# Tuning a helical minibinder against a Parcubacteria adenylyltransferase

The target is an adenylyltransferase/cytidyltransferase family protein from the Parcubacteria group, possibly just one domain of it: MVKKNLFPLVSLNFFTKNRDNLKKIVLVGGAFDIVHIGHVNHLKKAKSMGDTLVVHITSDKRVREKKGPGRPIFSVRQRALLVSSIRFVDYVFIYNGRHYDPQVIKKIRPDIIFFNREAYSGEIGEEVKKIEGFNGRVVVSREKKMNSTTKIVETIKNGNGETPHLETNHDKENFKN

The starting binder has 63 residues: MTIDELFDEGFELVEIAGELDNPKAAEAVEAFSKMVMESDGDSPEAYEKIIKELKAAIEEDKK

Predicted complex (target, then binder):
Amino acid sequence: MVKKNLFPLVSLNFFTKNRDNLKKIVLVGGAFDIVHIGHVNHLKKAKSMGDTLVVHITSDKRVREKKGPGRPIFSVRQRALLVSSIRFVDYVFIYNGRHYDPQVIKKIRPDIIFFNREAYSGEIGEEVKKIEGFNGRVVVSREKKMNSTTKIVETIKNGNGETPHLETNHDKENFKN
Amino acid sequence: MTIDELFDEGFELVEIAGELDNPKAAEAVEAFSKMVMESDGDSPEAYEKIIKELKAAIEEDKK
Repeated sequence: MVKKNLFPLVSLNFFTKNRDNLKKIVLVGGAFDIVHIGHVNHLKKAKSMGDTLVVHITSDKRVREKKGPGRPIFSVRQRALLVSSIRFVDYVFIYNGRHYDPQVIKKIRPDIIFFNREAYSGEIGEEVKKIEGFNGRVVVSREKKMNSTTKIVETIKNGNGETPHLETNHDKENFKN
Repeated sequence: MTIDELFDEGFELVEIAGELDNPKAAEAVEAFSKMVMESDGDSPEAYEKIIKELKAAIEEDKK
């Protein structure tokens, strides 16, 4: 088992220099804006599939381009620090692009690229297969997203005090009391 | 400059310095990560100091 680095935030070139010591790498990417339990569960699942969990945090610029001028809520500094503080996360890097861009994959050489269901498409799968030097596999989460930063932001912006009817999947199971 | 602007400048320099084969660059990159993780708050002076070290290491490599 690889010992955790006390300072998870690294440059992308860290992986070029250190790859051989990291064993089985699982790579995850995202904005991680307003970290919530859905993010933590996703990272927990990712860590269970390998020895080293590497997390890409996308830039403020890219989040703004994809989500609009009110996003990100937290700066890339804050998002990187929050994710770096999660016990399952071994390394964090910041990159203005996609975690599956060829130059990223070439440096990290991940064994698994793990996507949440909402971020994955067959086109992404075909693109990743064509990356020269990629010998890992793509895994897509089967879990439904329990939380959404966009939904949280919408709820706060519409802050009328009404509590939506929030149900969990726990209500659908055999009950214990 | 805000702490976030200083962080952005510093991390751009970290990515440049990280590509160098230079002990001072390696030291400055590690110092940046350590300061970010161990900082007990908003300290523009701490960021400015490490940014200066990163710039110096990059300039030294150009010689």

The site combines a target loop, from Leu6 to Ser11, with nearby helices and the strand residue Ile94. It offers hydrophobic side chains such as Phe7, Leu9 and Leu81, flanked by positively charged Lys17, Arg77 and Lys107. The binder meets it mainly through its first two helices.

All structures and binding effects here are model predictions, and experiments might disagree. Each trial modifies the baseline, the best design so far.

## 1. M37L

Binder Met37, in helix 2, rests against the target's Phe7, Pro8, Leu81 and Ser84. Is the M37L variant expected to bind worse?

Yes, worse, and its placement becomes uncertain. Leucine is also hydrophobic, but shorter and branched, so it may not fit where flexible methionine does.

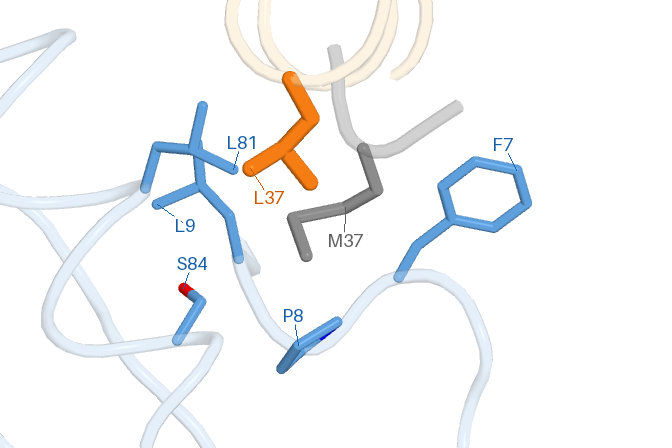
M37L, with the old side chain gray, the new one orange, and target Phe7, Pro8, Leu9, Leu81 and Ser84 blue. Only one of the repeated predictions is pictured each time, with dashes for its possible hydrogen bonds; the text goes by what most predictions agree on, which may be fewer bonds.

## 2. L20F, E30F and S33T

The backbone of binder loop residue Leu20 hydrogen-bonds to target Lys17. In helix 2, Glu30 has no lasting contact, while Ser33 hydrogen-bonds to the target's Leu9 backbone. Which way does predicted binding move with these swaps?

Sharply downward, with no reliable docking. All three add bulk, but this trial cannot separate their effects.

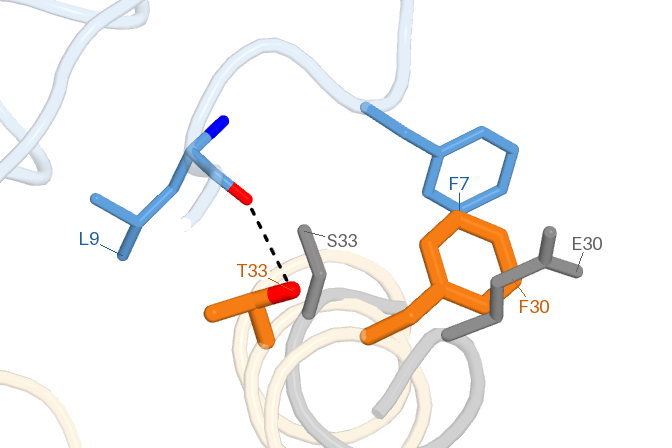
S33T and E30F beside target Phe7 and Leu9.

## 3. E15P

Binder Glu15, in helix 1, lies against target Ser11 and hydrogen-bonds to the backbone of target Leu12. Does E15P help or hurt predicted binding?

It hurts badly, leaving no dependable complex. Proline cannot make that side-chain hydrogen bond, and it may also kink the helix.

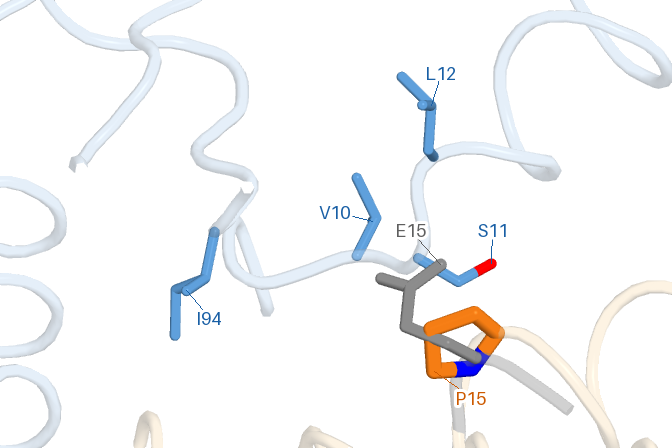
E15P, overlaid on the baseline's pose, with target Val10, Ser11, Leu12 and Ile94.

## 4. D42A

Asp42, in a binder loop, only grazes target Arg77. What should D42A do to complex formation?

It is predicted to be strongly disfavored, and the binder finds no clear position. So faint a contact hardly explains this, though losing a negative charge near the arginine may matter.

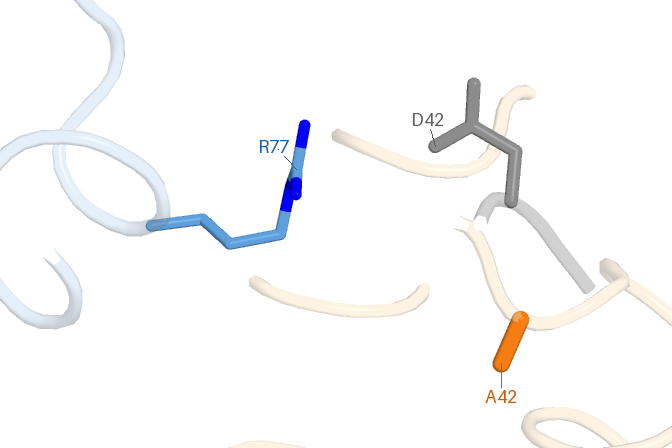
D42A, overlaid on the baseline's pose, with target Arg77.

## 5. I3H

Binder Ile3 sits against target Arg77 at the start of helix 1. Will I3H weaken predicted binding?

Yes, greatly, and the docking becomes unreliable. A polar ring is probably a poor substitute for an aliphatic side chain against the arginine's hydrocarbon stem.

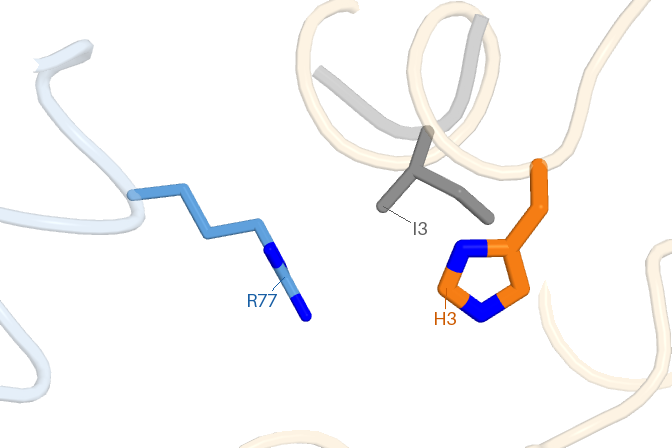
I3H beside target Arg77.

## 6. E15M

E15M replaces the binder glutamate that touches target Ser11 and bonds to the Leu12 backbone. Does predicted binding rise or fall?

It falls steeply, with no settled binding position. Methionine has similar reach and suits helices, which points to the missing carboxylate as the problem.

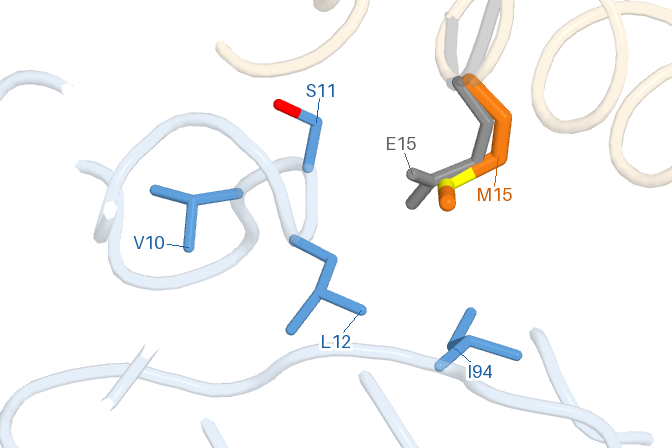
E15M, overlaid on the baseline's pose, with target Val10, Ser11, Leu12 and Ile94.

## 7. E15D, F32Y and K34S

E15D shortens the binder's link to the target's Leu12 backbone. In helix 2, F32Y changes a residue without steady contact, and K34S removes a lysine lying against target Phe7. Is this a predicted help or hindrance?

A large hindrance, and no trustworthy complex emerges. Aspartate may keep the charge yet fall short of the backbone, though either other swap could contribute.

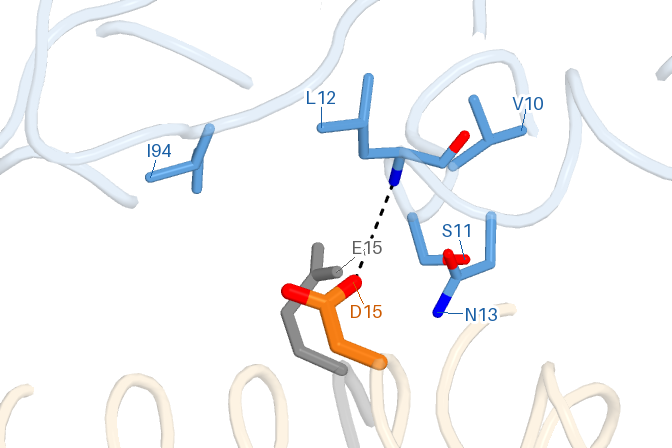
E15D with target Val10, Ser11, Leu12, Asn13 and Ile94.

## 8. S33I

Binder Ser33 hydrogen-bonds from helix 2 to the backbone of target Leu9. How does S33I affect complex formation?

The model disfavors it. Ile33 presses against Leu9 without the hydrogen bond, and the binder shifts. Its Val36 gains contact with target Arg77 and its Met37 with Leu9, but its Ile3 leaves Arg77, and its Asp4 leaves target Ser75 and nears the like-charged Asp60. The extra hydrophobic contact apparently cannot repay that disruption.

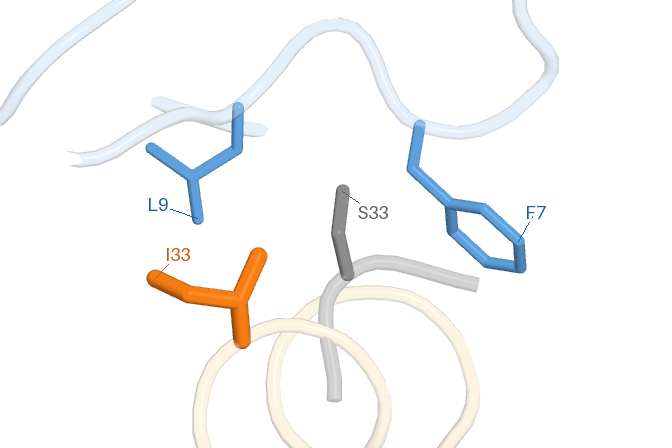
S33I beside target Phe7 and Leu9.

## 9. D4N, E15I and E19F

These swaps remove acids along binder helix 1. Asp4 bonds to target Ser75 and forms a salt bridge with Arg77, Glu15 holds the target's Leu12 backbone, and Glu19 touches target Asn13 and pairs with Lys107. Is the variant predicted to bind worse?

Yes, far worse, with its position unresolved. Losing several polar anchors is a plausible cause, although none can be singled out.

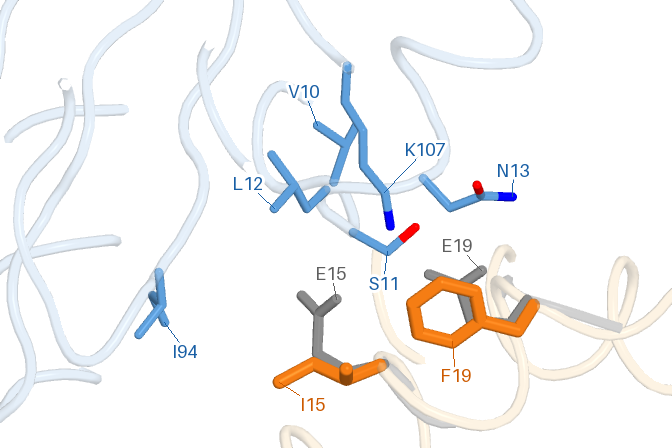
E15I and E19F, overlaid on the baseline's pose, with target Val10, Ser11, Leu12, Asn13, Ile94 and Lys107.

## 10. L20F

Here L20F comes alone, at the binder loop residue whose backbone bonds to target Lys17. In which direction does predicted binding go?

Far downward, without a credible docking, so this swap could suffice to explain trial 2. The contacts give no clear reason, since phenylalanine has the same backbone. Its ring might disturb the binder's loop.

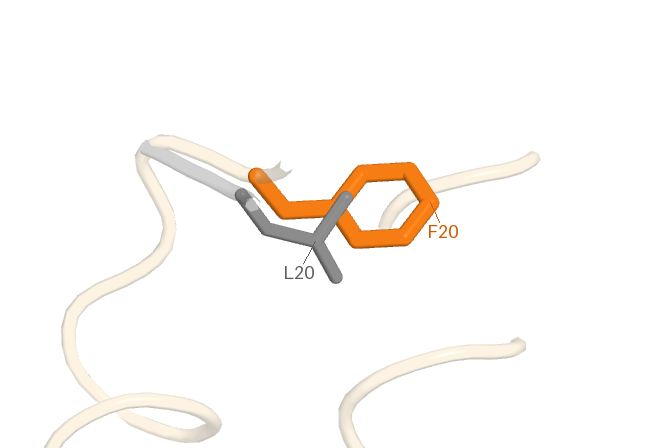
L20F, overlaid on the baseline's pose, with no target residue close enough to draw.

## 11. E19L, V36A and D42Q

Binder Glu19 contacts target Asn13 and Lys107. Val36, in helix 2, brushes target Leu9 and Leu81, and loop residue Asp42 brushes Arg77. Do these swaps help or hurt in the model?

They hurt. Binder Leu19 keeps the Asn13 contact but loses the Lys107 salt bridge, Ala36 stays marginal, and Gln42 hydrogen-bonds to Arg77. Binder Phe7 also leaves target Val76, and binder Gly18 loses its bond to Asn13. The missing charges may matter, but the swaps remain entangled.

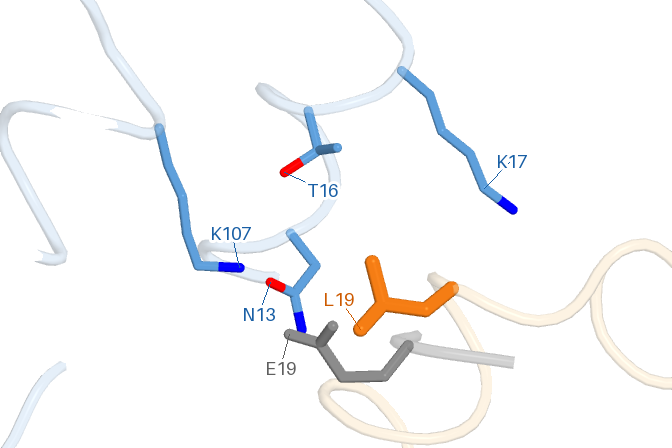
E19L with target Asn13, Thr16, Lys17 and Lys107.

## 12. E15T

E15T puts a hydroxyl where the binder's glutamate meets target Ser11 and the Leu12 backbone. What is the forecast for complex formation?

It is heavily disfavored, with no convincing placement. Threonine is probably too short to bond there. Together with the other replacements, this suggests that both reach and a carboxylate matter.

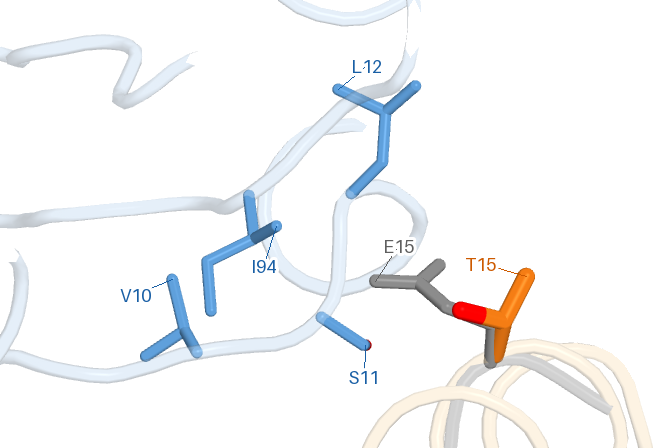
E15T, overlaid on the baseline's pose, with target Val10, Ser11, Leu12 and Ile94.

## 13. I3V, F11H and G18S

In binder helix 1, Ile3 touches target Arg77, Phe11 touches target Leu9 and Ile94, and the Gly18 backbone bonds to target Asn13 and Lys17. Should this variant bind worse?

No, it is predicted to bind better, and all three swaps enter the baseline. Val3 retains Arg77, while His11 keeps Ile94 but loses Leu9. Ser18 preserves the backbone bonds and adds a hydrogen bond to target Ser11. That bond, or a steadier helix without glycine, could help, but no swap is isolated.

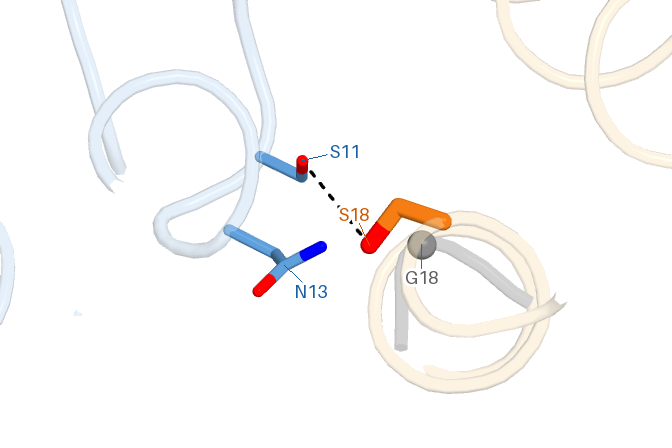
G18S beside target Ser11 and Asn13.

## 14. D4Q, V14I and Y47F

Binder Asp4 engages target Ser75 and Arg77. Val14, also in helix 1, skims target Ser11, and Tyr47 in helix 3 skims Arg77. Where do these swaps take predicted binding?

A long way down, and the docking is no longer dependable. The loss of Asp4's charge is a natural suspect, as in trial 9, but both trials include other swaps.

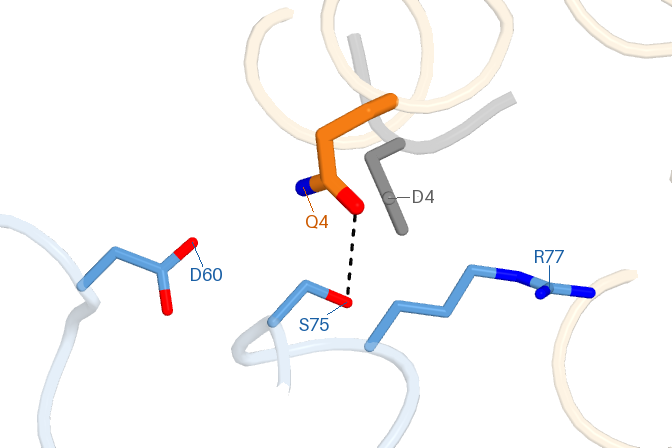
D4Q with target Asp60, Ser75 and Arg77.

## 15. G10A

Binder Gly10 lies within helix 1 and makes no consistent target contact. Does G10A help or hurt predicted binding?

It helps greatly and joins the baseline. Ala10 makes no steady contact either, but binder Val36 now rests on target Leu9, and binder Asp42 on target Arg77 and Leu81. The unfavorable approach of binder Asp8 to target Asp60 disappears. Binder Phe7 gives up target Val76, and Ser18 its bond to target Ser11, so that bond looks dispensable.

Alanine favors helices much more than glycine does. It probably firms up the binder or adjusts its internal packing, improving the fit indirectly.

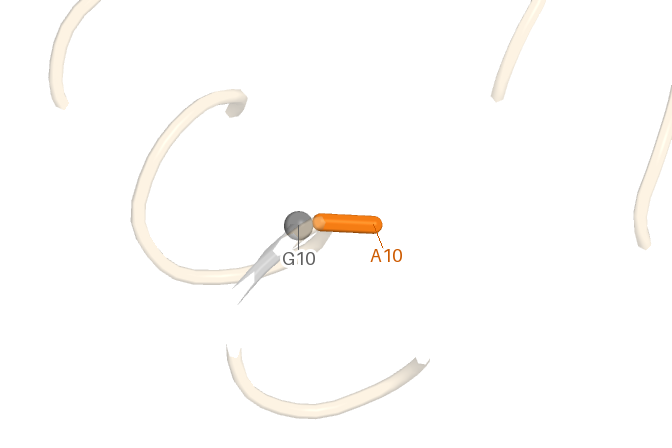
G10A, with no target residue near enough to draw.

## 16. E30F, S33T and E38G

Binder Glu30 and loop residue Glu38 have no stable target contacts in this baseline, while Ser33 bonds to the target's Leu9 backbone. How is complex formation expected to respond?

It is strongly disfavored. Phe30 grazes target Phe7, Thr33 touches it while keeping the Leu9 bond, and Gly38 makes no steady contact. However, the contacts that binder Val36 and Asp42 gained in trial 15 vanish. Binder Asp8 again nears target Asp60, and Ser18 regains target Ser11. Added bulk or a looser loop may undo the improved seating.

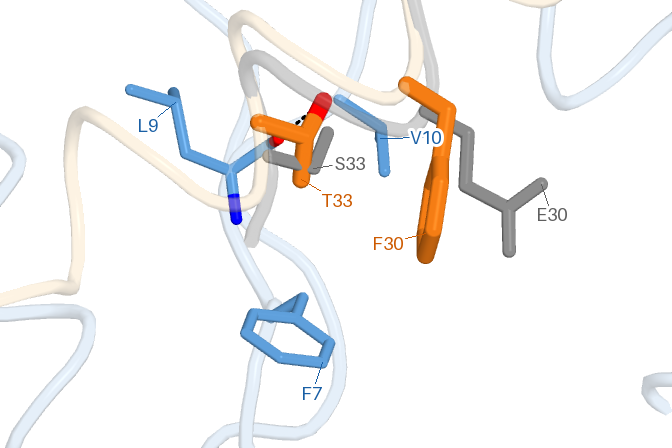
S33T and E30F with target Phe7, Leu9 and Val10.

## 17. D42Q

Binder Asp42 now nestles against target Arg77 and Leu81, forming a salt bridge with the arginine. Is D42Q predicted to bind worse?

Yes, worse. Gln42 reaches both only faintly, and binder Tyr47 loses its contact with Arg77. As with alanine in trial 4, a neutral side chain cannot form the salt bridge, which likely helps hold this corner together.

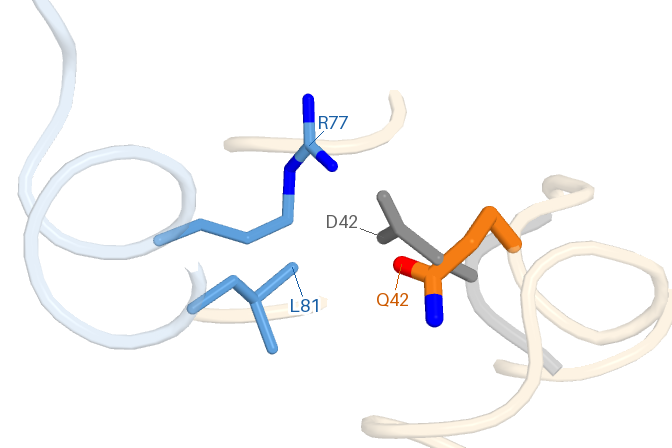
D42Q beside target Arg77 and Leu81.

## What this target wants

The best design comes from trial 15 and carries I3V, G10A, F11H and G18S. It is predicted to bind far better than the start, with a confidently modelled interface: MTVDELFDEAHELVEIASELDNPKAAEAVEAFSKMVMESDGDSPEAYEKIIKELKAAIEEDKK

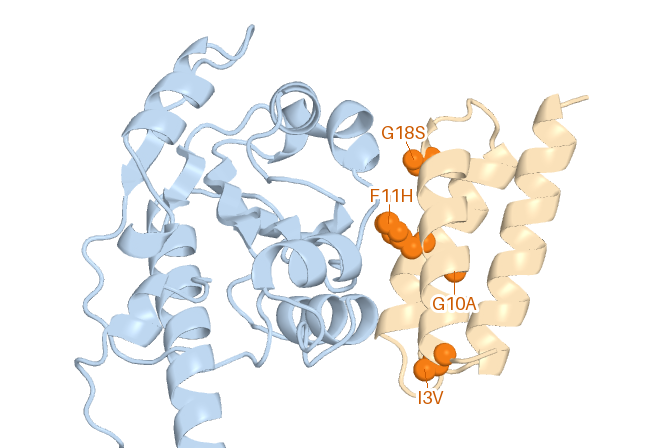
The final complex, with the target pale blue, the binder pale orange and the changed side chains as orange spheres.

The predictions favor acids at specific binder positions: Glu15 for the target's Leu12 backbone, Asp4 and Asp42 for target Arg77, and Glu19 for target Lys107. Support is clearest for Glu15 and Asp42, which were changed individually.

They also favor a snug hydrophobic core. Binder Phe7 covers target Leu9, Arg77 and Ile94, while binder Phe32 and Val36 add to the packing around Leu9. Flexible Met37 and the stem of Lys34 meet the target's Phe7. Beside target Arg77, binder position 3 suits a small aliphatic residue, with Tyr47 alongside, and binder His11 is accommodated against target Ile94.

Binder position 33 appears to need a small hydroxyl for the target's Leu9 backbone, while the backbone at position 18 holds target Asn13 and Lys17. Away from direct contact, the predictions strongly prefer alanine to glycine at binder position 10. They argue against neutralizing the anchoring acids, shortening Glu15, placing histidine at 3 or leucine at 37, and adding bulk at 20 or 33.